# Mutating a minibinder against a Caulobacterales plasmid stabilization protein

The target was a plasmid stabilization protein from Caulobacterales.

Target sequence: MSWKLRLSHEADADLRRITKWLSQPGSGEEARKKLDALKDGIKGVKRDPLRHPIFEPTGGRKCSTRGGYEIHYDVYGDPPGSTTSGRIEVAFLKAPFQDYSTFLG

Starting binder sequence: MPRKLEIDLDNYTPEEIARRFRRIERMAKDVDIDTVIANAEEKAAIISAYLDGEDESDPASISSVALSLLMLLDALRRKLEARDAAR

Modelled complex:
């Protein structure tokens, strides 16, 4: 019910880079839909952060959006263990053409 | 007069730091030593550019990069130790 979401410094940089990539002149309507879906996905994570599965290679949660974009995030219940309230930190955002190794820290 | 890189952790809780450490540790298991080195070199280059005045980035962002670099170096040490033990 009461979740506070923030982007890490890395995720914020990822969002700026993805926004720049998808907003280039000539990108077209599909690029706009991908960016909108990514932003809507982040809002969806805030509403229901526990619905998306643990992604074992990172140990965090992963939400996939249009075009293969991914939201990687962690949930911190408050009080600890809470399933209805706490904080959410988006750790990184991945474009489909990126290798996971580029997010190694 | 030497210059120092100071990591400012005011923006991070202990739980967030531990989680990042675990994430880097997990992900480093699935990549080779050269990939870990390449990522560490990238972080070091960012910090070097900042210290040289070529990057006027916000100190909190540089602290985050430095924290990740330290965690990558720990992962590298562990991978080298594992390789040496297997010989």
């Amino acid at each position: 019910m009461s979740w506070k979401l923030r982007l890490s410094h890395e995720a914020d940089a990822d969002l700026r880079r993805i926004t720049k990539w998808l907003s280039q002149p000539g990108s077209g309507e599909e690029a706009r839909k991908k960016l909108d879906a990514l932003k809507d996905g982040i809002k969806g994570v805030k509403r229901d952060p526990l619905r998306h599965p643990i992604f074992e290679p990172t140990g965090g949660r992963k939400c996939s959006t249009r075009g293969g974009y991914e939201i990687h995030y962690d949930v911190y219940g408050d009080p600890p263990g809470s399933t209805t309230s706490g904080r959410i930190e988006v750790a990184f955002l991945k474009a489909p053409f990126q290798d996971y190794s580029t997010f190694l820290g | 007069m030497p210059r120092k890189l100071e990591i400012d952790l005011d923006n991070y809780t202990p739980e967030e730091i531990a989680r990042r450490f675990r994430r880097i540790e997990r992900m480093a298991k699935d990549v080779d030593i050269d990939t870990v080195i390449a990522n560490a070199e990238e972080k070091a280059a960012i910090i070097s550019a900042y210290l040289d005045g070529e990057d006027e980035s916000d100190p909190a962002s540089i602290s985050s990069v430095a924290l990740s670099l330290l965690m990558l170096l720990d992962a590298l040490r562990r991978k080298l130790e594992a390789r040496d033990a297997a010989r």

All structures and binding outcomes here were predicted by computer rather than measured.

## 1. Leu72Phe

Leu72Phe, in the binder's third helix, was predicted to be highly damaging. The leucine had rested against target Leu104, whereas the mutant could not be placed reliably on the target. A rigid aromatic ring may have been too bulky here.

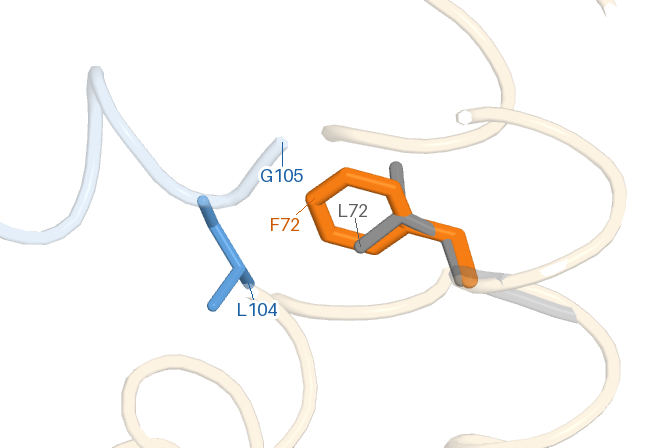
Leu72Phe is overlaid on the earlier pose near target Leu104 and Gly105, with the old side chain gray, the new one orange and target residues blue. In every panel, a dashed line is a polar contact in that particular model; the text follows the consensus of the predictions, so the two can differ.

## 2. Arg19Asp

With Arg19Asp in the first helix, the modelled interface deteriorated sharply. The arginine had formed a salt bridge with target Asp74, hydrogen-bonded to the Thr58 backbone and touched Gly59 and Tyr76. Aspartate reached only Tyr76, to which it hydrogen-bonded. Losing both length and a positive charge opposite Asp74 probably explained the decline.

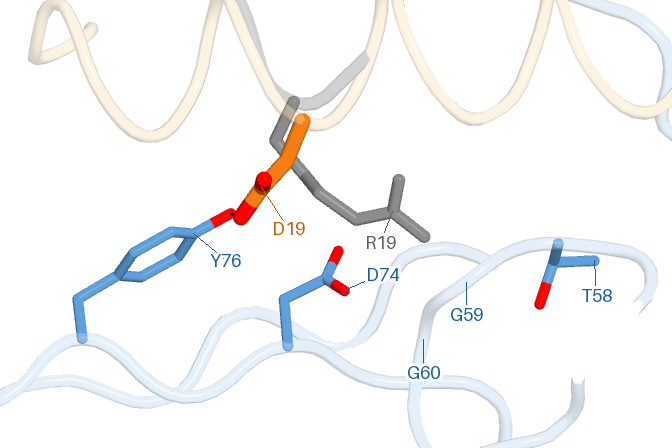
Arg19Asp is shown with target Thr58, Gly59, Gly60, Asp74 and Tyr76.

## 3. Arg26Met

Arg26Met, further along the first helix, was computed to be unfavorable. Arginine had lain against target Thr58 and Gly59, holding Glu56 through a salt bridge and a backbone hydrogen bond. Methionine met only Pro57, and binder Met27 lost touch with Thr58. New contacts from binder Arg19, Arg22 and Arg23 apparently could not compensate.

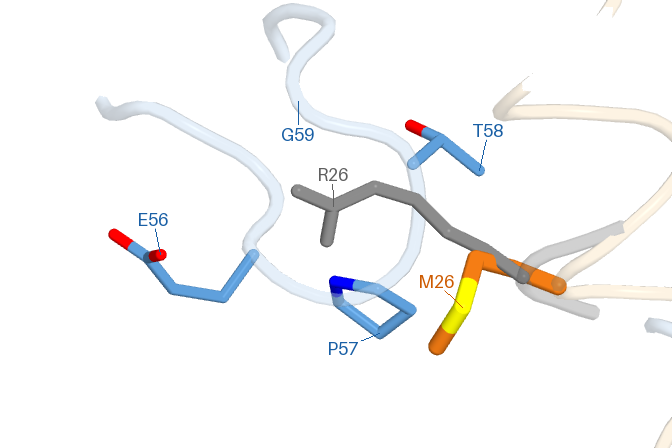
Arg26Met is shown beside target Glu56, Pro57, Thr58 and Gly59.

## 4. Glu16Tyr

The first-helix mutation Glu16Tyr was predicted to diminish binding greatly. Glutamate had made salt bridges with target Arg6 and Arg87 while leaning on Tyr76. The mutant had no dependable bound arrangement, plausibly because a neutral ring could not replace a carboxylate facing those arginines.

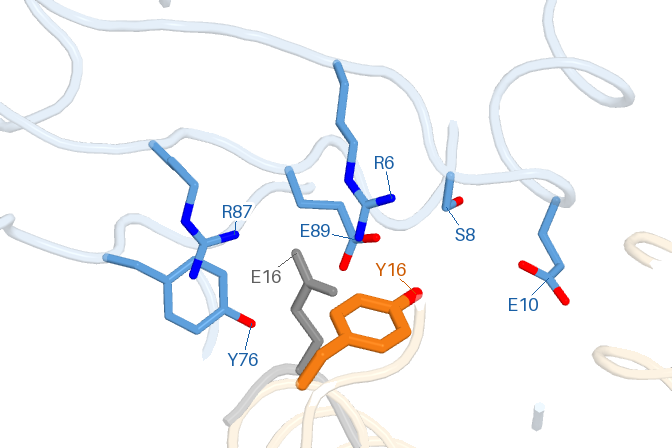
Glu16Tyr is overlaid on the earlier pose near target Arg6, Tyr76 and Arg87.

## 5. Leu72Met

Leu72Met was predicted to be tolerated, with essentially no change. Methionine kept the contact with target Leu104 and also reached Gly105. A flexible, nonpolar chain seemed to fit where phenylalanine had not, but the starting design remained the running best.

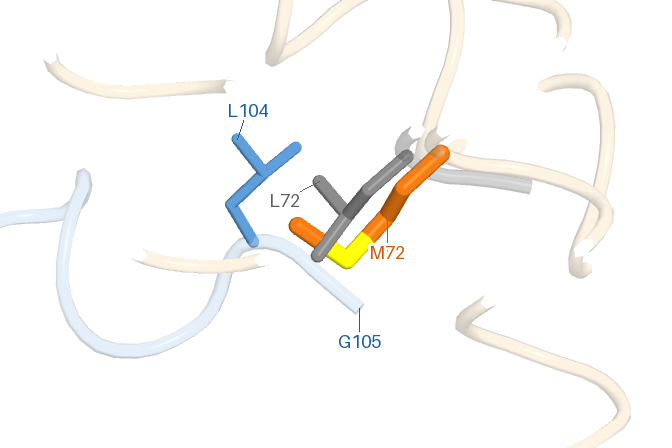
Leu72Met is shown with target Leu104 and Gly105.

## 6. Arg19Leu

Arg19Leu was predicted to be very harmful, and the mutant's position on the target became uncertain. Leucine could supply neither the salt bridge to target Asp74 nor the side-chain hydrogen bond to Thr58. Together with the aspartate mutant, this suggested a need for arginine's long, positively charged side chain.

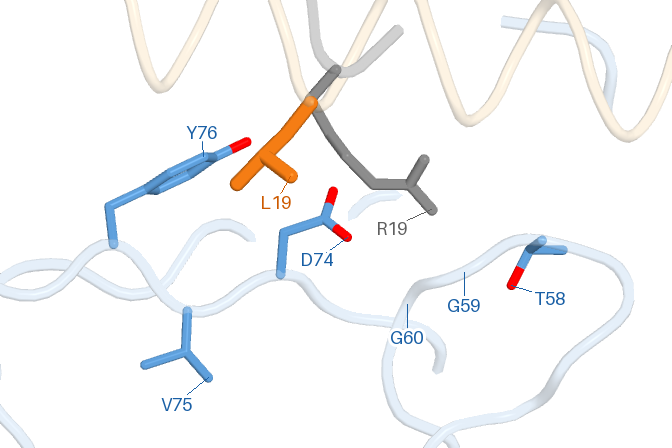
Arg19Leu is shown among target residues including Thr58, Asp74 and Tyr76.

## 7. Arg23Glu

The modelled interface deteriorated severely with Arg23Glu, in the first helix. Arginine had rested against target Thr58, and the mutant yielded no trustworthy complex. That modest contact did not explain so large an effect, although a negative charge near target Asp74 may have contributed.

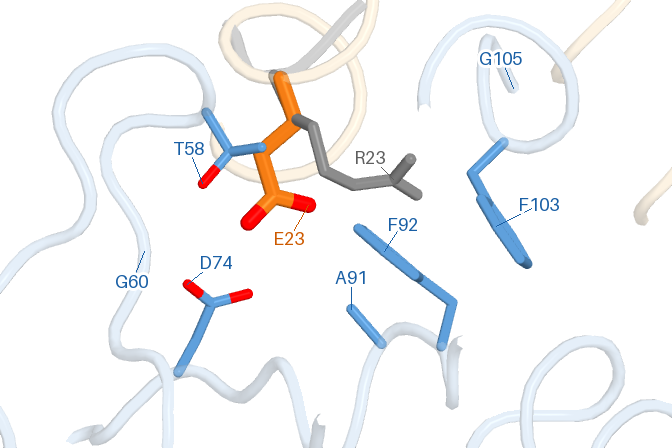
Arg23Glu is overlaid on the earlier pose near target Thr58, Asp74, Ala91 and Phe92.

## 8. Lys43Ser

Lys43Ser, in the second helix, was computed to be strongly unfavorable. Lysine had touched Gly105, the last residue of the target sequence, but the serine mutant found no convincing placement. Lysine's reach or charge may have mattered, either near the target or within the binder's fold.

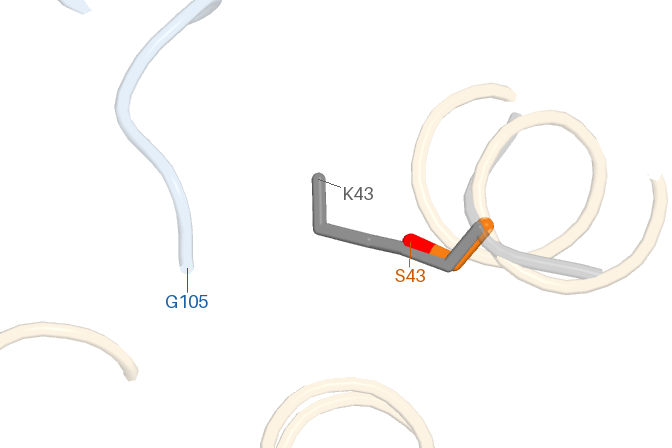
Lys43Ser is overlaid on the earlier pose beside target Gly105.

## 9. Arg26Glu

Arg26Glu was predicted to be severely damaging, leaving the bound geometry unresolved. It put a negative charge where arginine had paired with target Glu56. Repulsion would explain why this mutant fared so poorly, while neutral methionine had carried a smaller penalty.

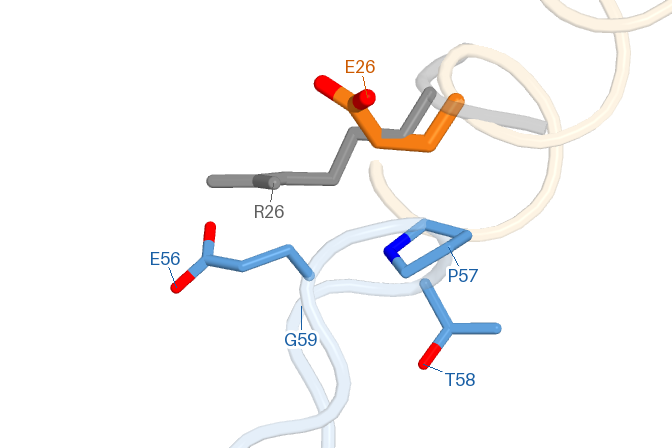
Arg26Glu is overlaid on the earlier pose near target Glu56, Pro57, Thr58 and Gly59.

## 10. Ser61Ala

Ser61Ala, in the third helix, was predicted to boost binding. Serine had only grazed target His9, whereas alanine settled against it. The methyl group may have suited the histidine ring better, and alanine also generally favors helices. This mutant became the running best.

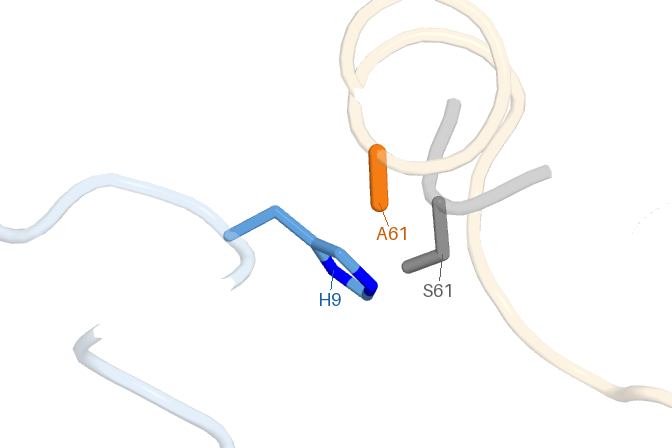
Ser61Ala is shown next to target His9.

## 11. Arg23Tyr

Added to Ser61Ala, Arg23Tyr was predicted to be very harmful. In the running best, the arginine lay against target Thr58 and Phe92; with tyrosine, no credible complex emerged. Since glutamate had also fared badly, this site probably preferred a long, flexible, positive side chain.

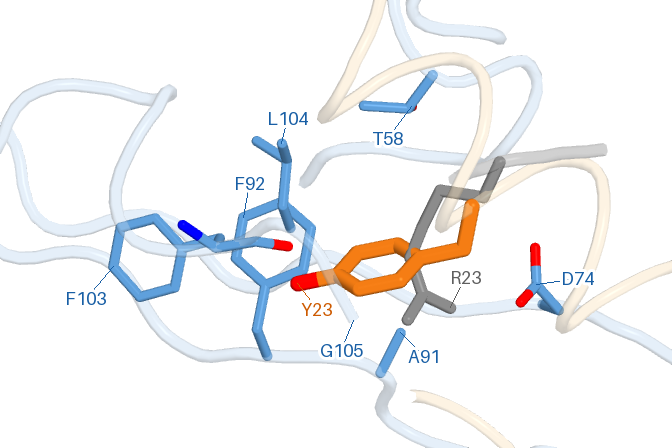
Arg23Tyr is overlaid on the earlier pose near target Thr58, Asp74, Phe92 and Phe103.

## 12. Glu16Asp

Glu16Asp was predicted to diminish binding drastically, and the mutant could not be positioned with confidence. Aspartate preserved the charge but was one methylene shorter. Pairing with target Arg6 and Arg87 while touching Tyr76 therefore seemed to require glutamate's length as well as its carboxylate.

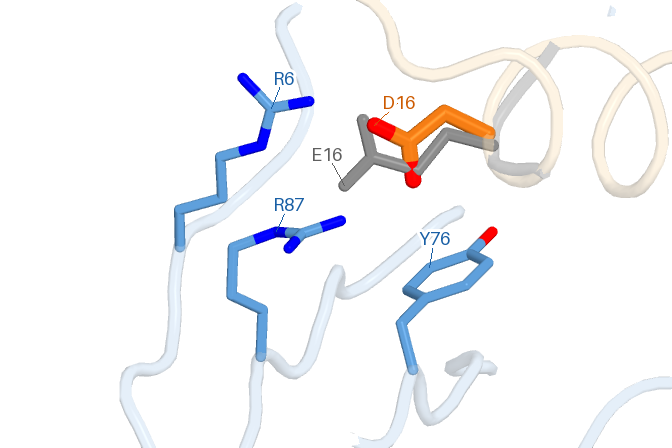
Glu16Asp is overlaid on the earlier pose near target Arg6, Tyr76 and Arg87.

## 13. Leu72Ile

The modelled interface improved with Leu72Ile. Like leucine, isoleucine sat against target Leu104, while binder Lys43 lost its contact with Gly105. The contacts did not explain the gain, though the different branching may have fitted more snugly. The running best now carried both Ser61Ala and Leu72Ile.

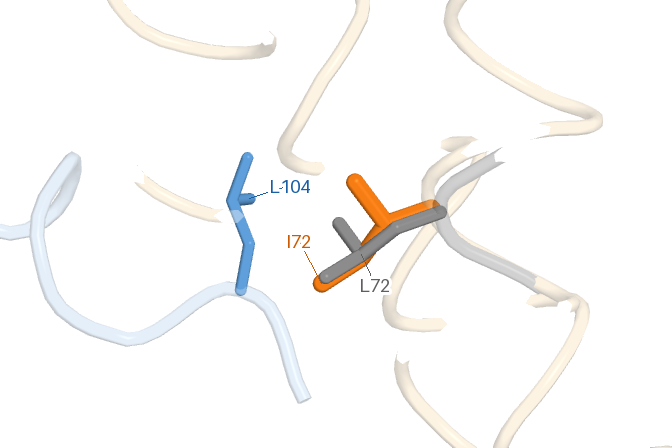
Leu72Ile is shown beside target Leu104.

## 14. Tyr12Phe

Tyr12Phe, in the loop before the first helix, was predicted to be harmful. Tyrosine had brushed target Arg6 and His9, but phenylalanine made no lasting contact, and binder Ser64 no longer rested on His9. The tyrosine hydroxyl may have helped organize this patch.

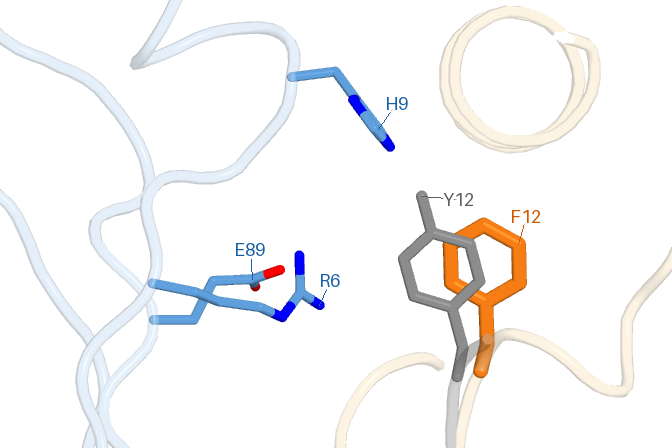
Tyr12Phe is shown with target Arg6, His9 and Glu89.

## 15. Ser64Ala

Ser64Ala, in the third helix, was computed to be highly unfavorable. Serine had touched target His9 and hydrogen-bonded to Glu10. Alanine maintained neither interaction, and a new contact between binder Arg26 and target Thr58 did not offset the loss. Unlike Ser61, this serine appeared to need its hydroxyl.

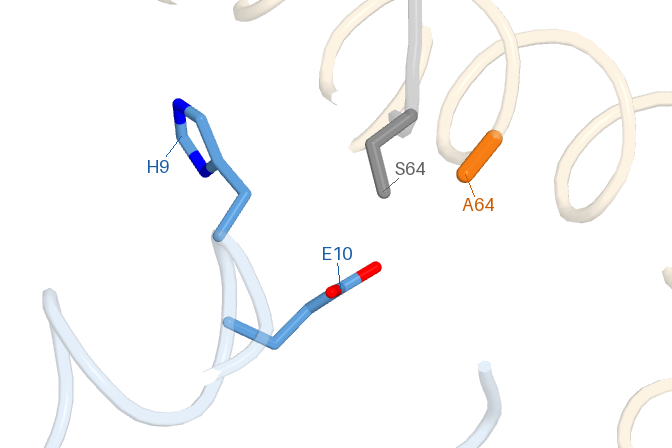
Ser64Ala is shown near target His9 and Glu10.

## 16. Glu16Asp

Glu16Asp, now in the background containing Ile72, was again predicted to be severely damaging. Glutamate had still paired with target Arg6 and Arg87 and touched Tyr76, and the mutant again lacked a reliable placement. The shorter chain presumably remained unable to span that site.

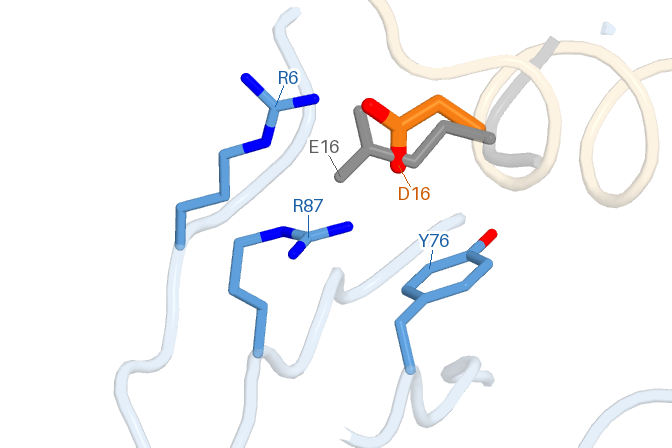
Glu16Asp is overlaid on the preceding design's pose near target Arg6, Tyr76 and Arg87.

## The final design

The best design overall carried Ser61Ala and Leu72Ile. It was predicted to bind better than the starting design, and its interface was modelled with confidence.

Final binder sequence: MPRKLEIDLDNYTPEEIARRFRRIERMAKDVDIDTVIANAEEKAAIISAYLDGEDESDPAAISSVALSLLMILDALRRKLEARDAAR

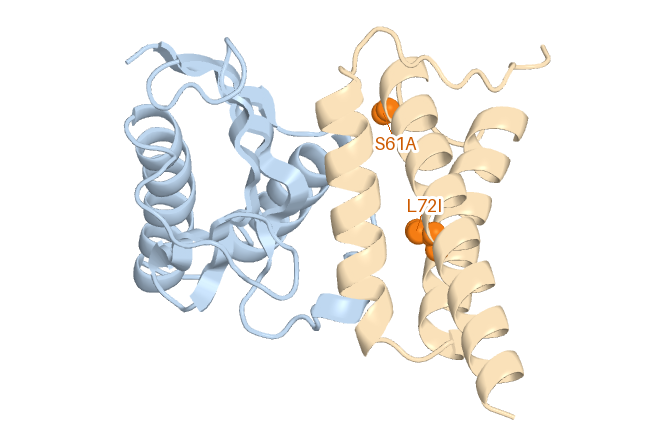
The final complex is shown with the target pale blue, the binder pale orange and the mutated side chains as orange spheres.

## What the target wanted from a binder

The predictions favored long, complementary charges on the binder's first helix: Glu16 facing target Arg6 and Arg87, Arg19 facing Asp74, and Arg26 facing Glu56. They also favored Arg23, which in the final model touched target Thr58 and Ala91 and hydrogen-bonded to the Phe103 backbone. Binder Arg20 paired with target Glu10, and binder Met27 lay against target Thr58, Phe92, Tyr100 and Phe103, although neither was mutated.

Around target His9 and Glu10, the predictions preferred a small nonpolar alanine at binder position 61, with the hydroxyl groups of Ser64 and Tyr12 retained. Beside target Leu104, they favored an aliphatic side chain at position 72, with isoleucine ahead of leucine and methionine. Lysine was preferred to serine at position 43, though its target contact did not persist.

The changes to avoid, according to these predictions, were reversing or removing the charges at binder positions 19, 23 and 26, shortening Glu16, and placing aromatic rings at positions 16, 23 or 72.